The target is a HalOD1 output domain-containing protein from Halobaculum sp. DT92, possibly a single domain of a longer chain. Its binding site is largely nonpolar, combining helical residues with an adjoining strand and nearby loops. The binder is a 124-residue nanobody, numbered sequentially rather than by an antibody scheme. None of these nanobodies has been made or assayed, so every structure and binding effect is a prediction.

Target sequence: MIVPNGGHGTRERLRTPPAHAGEVVRCDPADPDTVVDAVVEAVARASGTEPLALSPLVGVVDPDALGAVLRVATSDSTISFRYHGHDVTVRGDGRVAASDPGA

Starting nanobody: QVQLVESGGSLVQPGGSLRLSCAASGRTSGVKVIGWFRQAPGKEREFVAAIVLDSDILNYADSAKGRFTLSRDNTKNTVYLQMNSLKPDDTAVYYCAAALSIEGVFSPDGYDYWGQGTQVTVSS

In CDR2, the nanobody's I57 rests against target V61, A65 and L66, while S55 contacts target V61 and hydrogen-bonds to the backbone of target D62, a residue near the nanobody's likewise negative D54. Nanobody L58 and framework Y60 form backbone hydrogen bonds with target S80 and T78, respectively, and framework K65 lies against T78. In CDR3, I102 covers target A65, A68 and V69, and F106 covers target V69, V72, A73 and S77.

Substitutions always refer to the nanobody. Each candidate is compared with the baseline, the best design up to that point.

The first candidate combines N59→S and G104→V, and computed binding goes up. Both asparagine and serine at 59 only graze target V69, T78 and I79, and position 104 makes no lasting contact in either form. S55 loses its hold on target V61 and D62, while D54 is no longer near that aspartate. Relief of charge repulsion may help, but the contacts offer no clear explanation. Both substitutions enter the baseline.

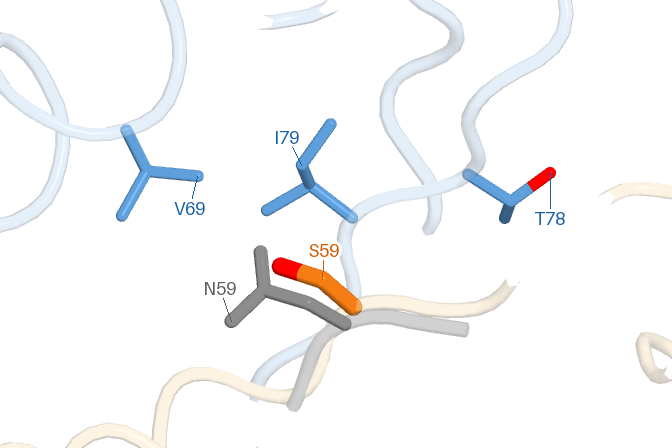
N59→S beside target V69, T78 and I79, with the old side chain gray, the new one orange and target residues blue. In every panel, a dashed line is a polar contact in that particular model; the description keeps to bonds found in a majority of the models.

With S55→G, D56→Y and L58→Y, the predicted effect is strongly negative. Y58 keeps the backbone bond to target S80 and adds side-chain contact there, while positions 55 and 56 touch the target only lightly, as before. A more flexible glycine and two bulky rings might unsettle CDR2, although the contacts do not show why the loss is so large.

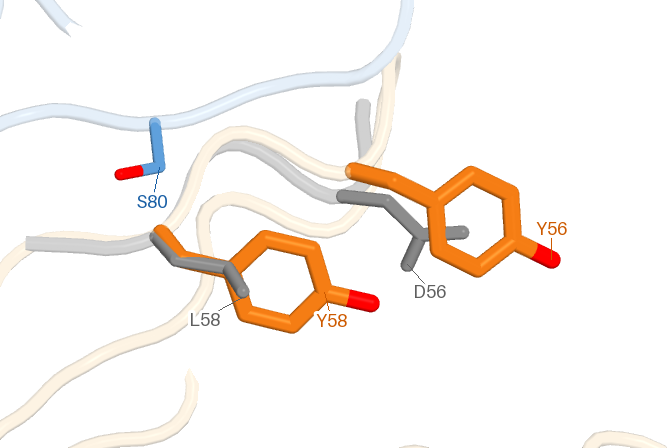
L58→Y and D56→Y near target S80.

Pairing L58→V with F106→L sends computed binding sharply down. No reliable complex emerges, so only the old contacts can guide us. Leucine lacks the broad ring that spans target V69, V72, A73 and S77, and valine branches right beside the backbone that bonds to target S80. Either could be responsible.

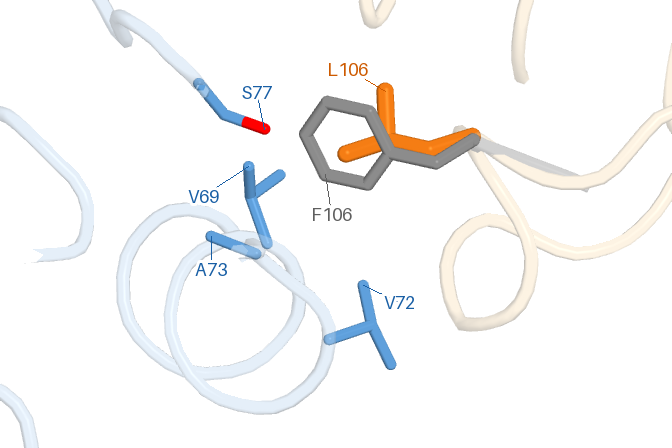
F106→L overlaid on the baseline pose, with target V69, V72, A73 and S77.

L58→Q together with D112→N leaves computed binding essentially unchanged. Glutamine preserves the backbone bond to target S80 and also leans against that residue, while position 112 stays clear of the interface. A main-chain bond needs no particular side chain, which may explain why a polar one is tolerated here. The baseline stands.

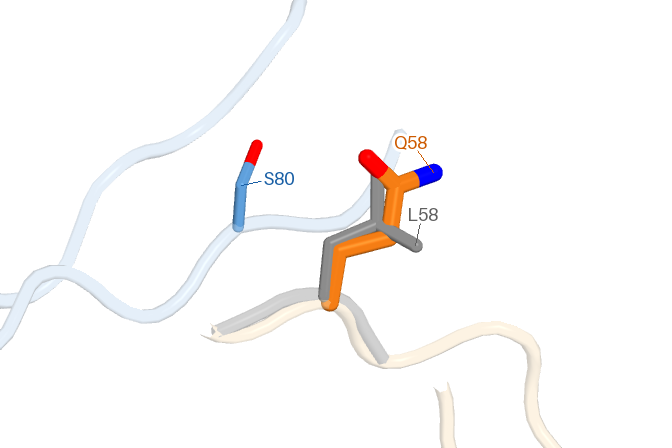
L58→Q next to target S80.

For V52→I and I57→M, the predicted effect is positive. The extra carbon at 52 turns a glancing touch on target V69 into real packing. Methionine keeps target A65 and L66, gives up V61 and reaches I79 and F81, so its long, flexible chain seems suited to bridging helix and strand. S55 regains its original contacts, D54 is again near target D62, and Y60 loses its bond to target T78. The pair is carried forward.

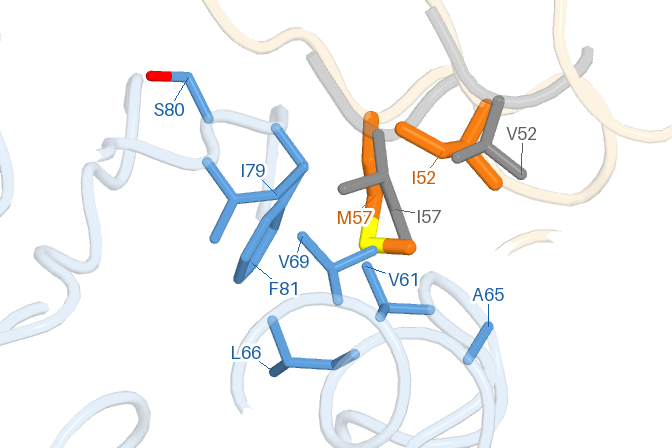
I57→M and V52→I among target V61, A65, L66, V69, I79 and F81.

The next candidate carries D54→L, L58→W and V105→N, and computed binding goes down. The nanobody shifts position. W58 retains the bond to target S80, contacts target L14, S80, F81 and D87, and hydrogen-bonds to the backbone of target R15. However, S55 and K65 lose their packing partners, and the charge conflict removed at 54 gives way to another between nanobody D56 and target E12. Position 105 remains peripheral. New contacts need not repay the cost of a displaced interface.

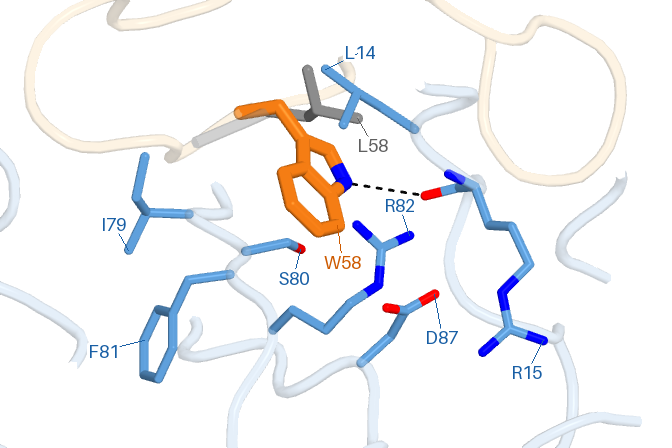
L58→W with target L14, R15, S80, F81 and D87, the old binder overlaid on the new pose.

Making I52→V, D56→E and M57→I has a negative predicted effect. V52 once more only brushes target V69, and I57 trades target I79 and F81 for V61. E56 makes little contact, and S55 lets go of the target, though Y60 recovers its backbone bond. The result is consistent with the longer side chains at 52 and 57 filling the site better.

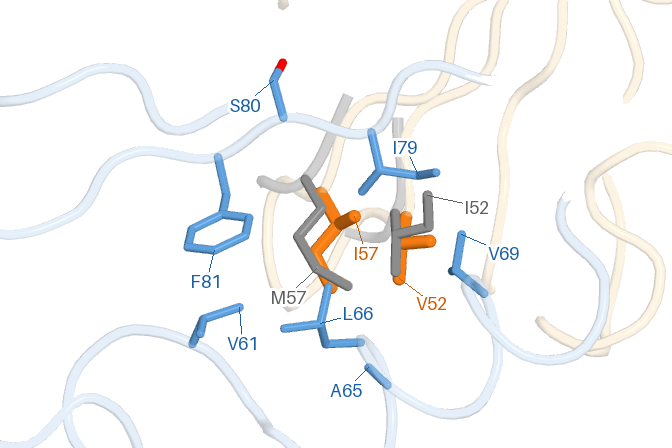
M57→I and I52→V with target V61, A65, L66, V69, I79 and F81.

Computed binding goes up with S55→E, F106→W and D112→N. Tryptophan meets the same target residues as phenylalanine (V69, V72, A73 and S77), plausibly covering them more fully. E55 exchanges serine's contacts for packing against target A65, which M57 releases, and replaces D54 as the negative charge near target D62. N112 remains outside the interface. The larger ring is an attractive explanation but is not tested alone, and all three substitutions join the baseline.

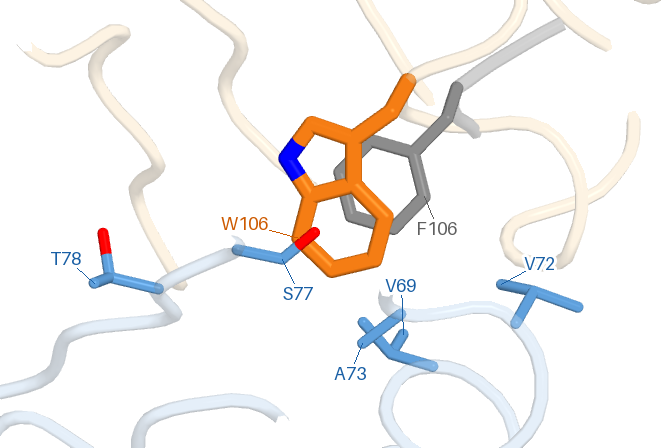
F106→W against target V69, V72, A73 and S77.

When I52→F is combined with I102→L, the predicted effect is strongly negative. F52 adds target I79 to its contact with V69, but L102 keeps only V69, losing A65 and A68. The baseline's contact between nanobody E103 and target A68 also disappears. Leucine and isoleucine are the same size, so branching may matter on this helix face, or the ring at 52 may push CDR3 aside.

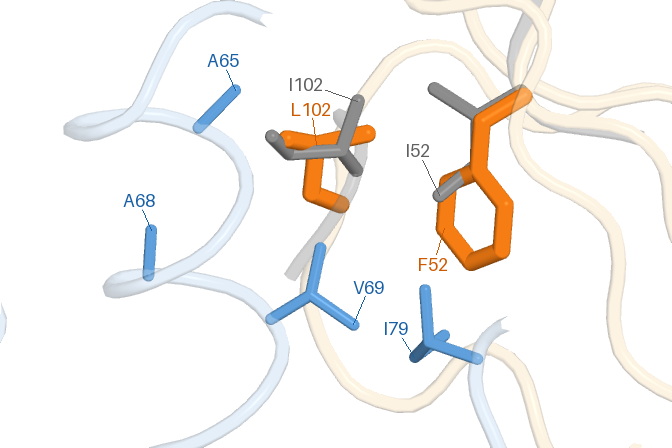
I102→L and I52→F with target A65, A68, V69 and I79.

A candidate with E55→L, M57→Q and V105→I shows a steep fall in computed binding, and its placement on the target is uncertain. In the baseline, M57 sits among target V61, L66, I79 and F81, nonpolar surroundings that would poorly satisfy glutamine's amide. That is a plausible cause, although changes at 55, beside target A65, and at the peripheral 105 may contribute.

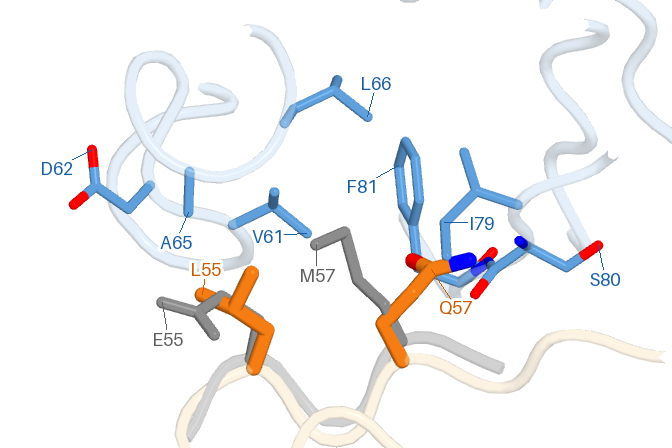
M57→Q and E55→L overlaid on the baseline pose, with target V61, D62, A65, L66, I79 and F81.

Under M57→I and W106→F, computed binding drops a long way. I57 contacts target V61, A65 and L66 but no longer reaches I79 or F81, while F106 keeps tryptophan's partners with a smaller ring. Nanobody S59 loses the hydrogen bond it makes to the backbone of target T78 in the baseline, and E103 leaves target A68. New hydrogen bonds from E55 to target D62 and from Y60 to target T78 evidently do not compensate.

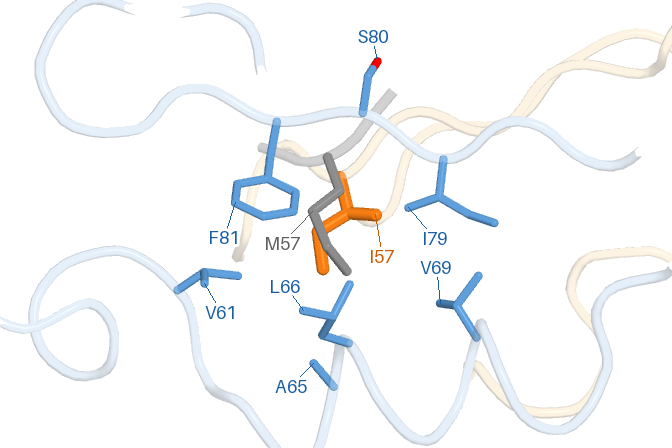
M57→I among target V61, A65, L66, I79 and F81.

The predicted effect of L58→A with W106→Y is negative. Alanine maintains the backbone bond to target S80, and E55 picks up target V61. Tyrosine still covers target V69, V72 and A73 but misses S77, again suggesting that a single ring serves this patch less well. Trimming the side chain at 58 may also cost something.

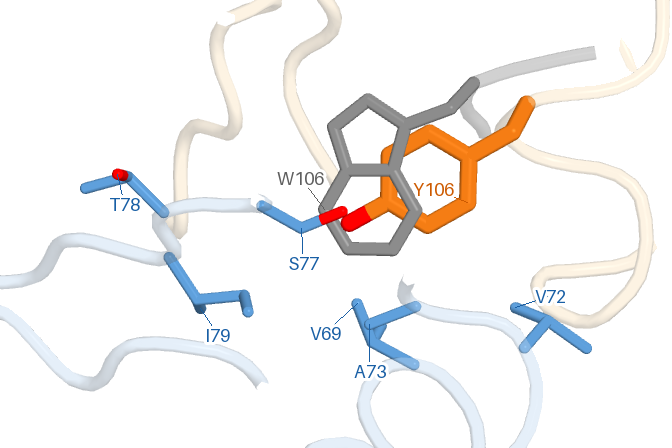
W106→Y beside target V69, V72, A73 and S77.

Introducing L58→I and E103→V takes computed binding far down, leaving no trustworthy arrangement to inspect. Valine may be too short to reproduce E103's contact with target A68. Both new residues also branch close to the main chain, which could alter the loops, including the segment bonded to target S80.

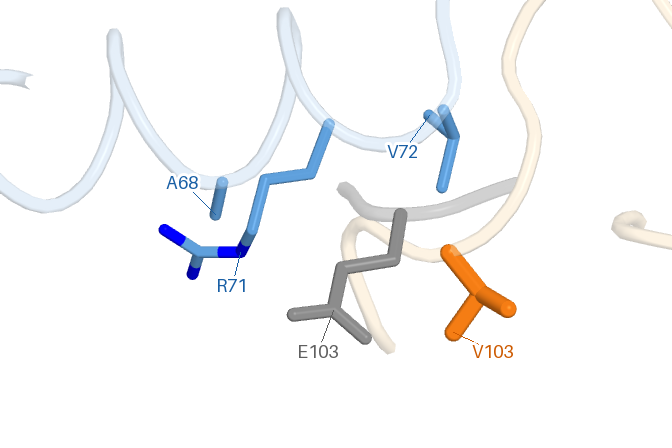
E103→V overlaid on the baseline pose, with target A68, R71 and V72.

L58→N and I102→F together have a large negative predicted effect. N58 keeps the bond to target S80, and F102 touches target A65, A68 and V69 just as isoleucine does. E55 gains a hydrogen bond to target D62, while E103 loses target A68. A rigid ring might crowd its neighbor off the helix, but these modest changes do not account for the size of the decline.

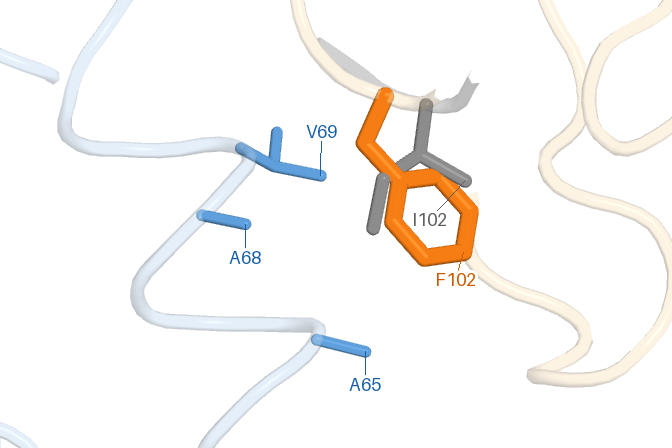
I102→F against target A65, A68 and V69.

With E103→W and W106→V, computed binding plunges, and the nanobody cannot be placed with confidence. Valine is probably much too small for the surface from target V69 to S77 that W106 covers. A tryptophan at 103, where glutamate meets target A68, appears to be no replacement and may itself interfere.

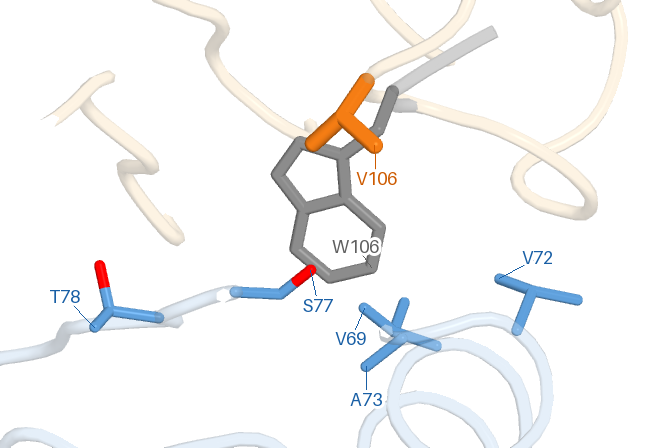
W106→V overlaid on the baseline pose, with target V69, V72, A73 and S77.

For D56→E plus S59→N, the predicted effect is heavily negative, and no dependable complex is found. D56 only skims target S80 and F81, whereas S59 hydrogen-bonds to the backbone of target T78. Asparagine may fit less easily against the strand, in keeping with the first candidate, although the longer acid at 56 cannot be excluded.

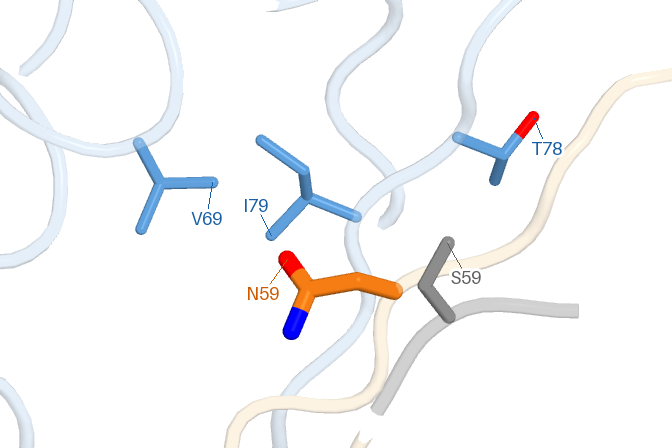
S59→N near target V69, T78 and I79.

Combining L58→N with E103→I lowers computed binding greatly and leaves the binding mode unresolved. The baseline uses these positions to bond with target S80 and to contact target A68. As with valine, a nonpolar residue at 103 brings no rescue, hinting that glutamate's reach or charge matters, though N58 has also appeared in another much weaker prediction.

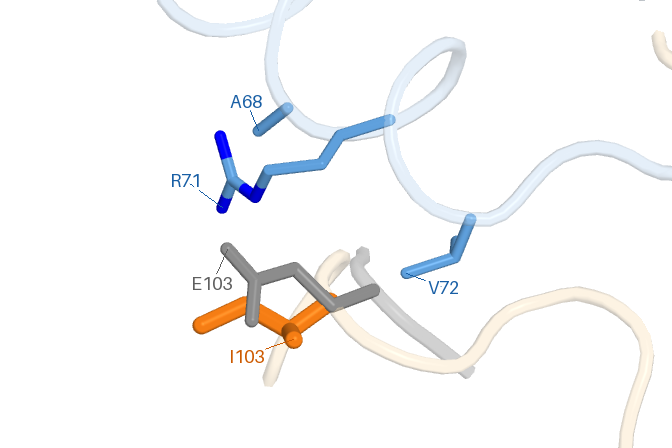
E103→I with target A68, R71 and V72.

M57→V with I102→M also gives a strongly negative predicted effect, without a credible docked structure. Valine probably cannot reach target I79 and F81 as M57 does, and methionine lacks the compact branched shape that I102 presents to target A65, A68 and V69. Keeping both positions hydrophobic is not enough.

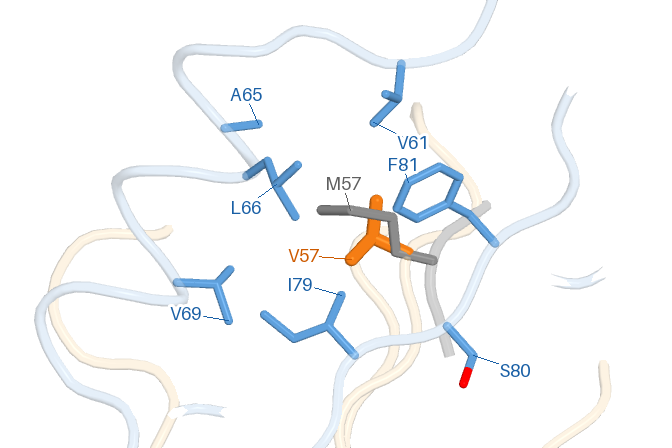
M57→V overlaid on the baseline pose, with target V61, L66, I79 and F81.

The best design overall is therefore the baseline carrying V52→I, S55→E, I57→M, N59→S, G104→V, F106→W and D112→N. Its computed binding is far above that of the starting nanobody, and its interface is modelled with confidence.

Final nanobody: QVQLVESGGSLVQPGGSLRLSCAASGRTSGVKVIGWFRQAPGKEREFVAAIILDEDMLSYADSAKGRFTLSRDNTKNTVYLQMNSLKPDDTAVYYCAAALSIEVVWSPDGYNYWGQGTQVTVSS

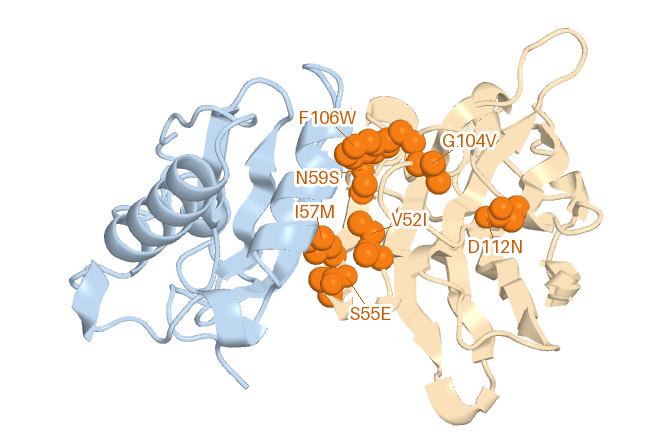
The whole final complex, with the target pale blue, the nanobody pale orange and side chains that differ from the start as orange spheres.

For this target, the predictions favor well-fitted nonpolar side chains around the helical surface, together with hydrogen bonds to the strand's backbone. Because substitutions are made in groups, each preference is an inference. Nanobody position 57 does best with a long, flexible methionine linking target V61 and L66 to I79 and F81. Position 106 favors the broad tryptophan ring over target V69, V72, A73 and S77. Isoleucine suits both 52, against target V69, and 102, against target A65, A68 and V69.

Along the strand, the predictions favor leucine or possibly glutamine at 58, whose backbone bonds to target S80, and a small serine at 59 to bond with target T78, where framework K65 also rests. Glutamate is worth keeping at 103 beside target A68, and is accommodated at 55 despite the nearby target D62. The changes to avoid, by these predictions, are shorter or polar residues at 57, smaller ones at 106, reshaping at 102, nonpolar replacements at 103, and bulky rings at 52 or 58, even when they add contacts.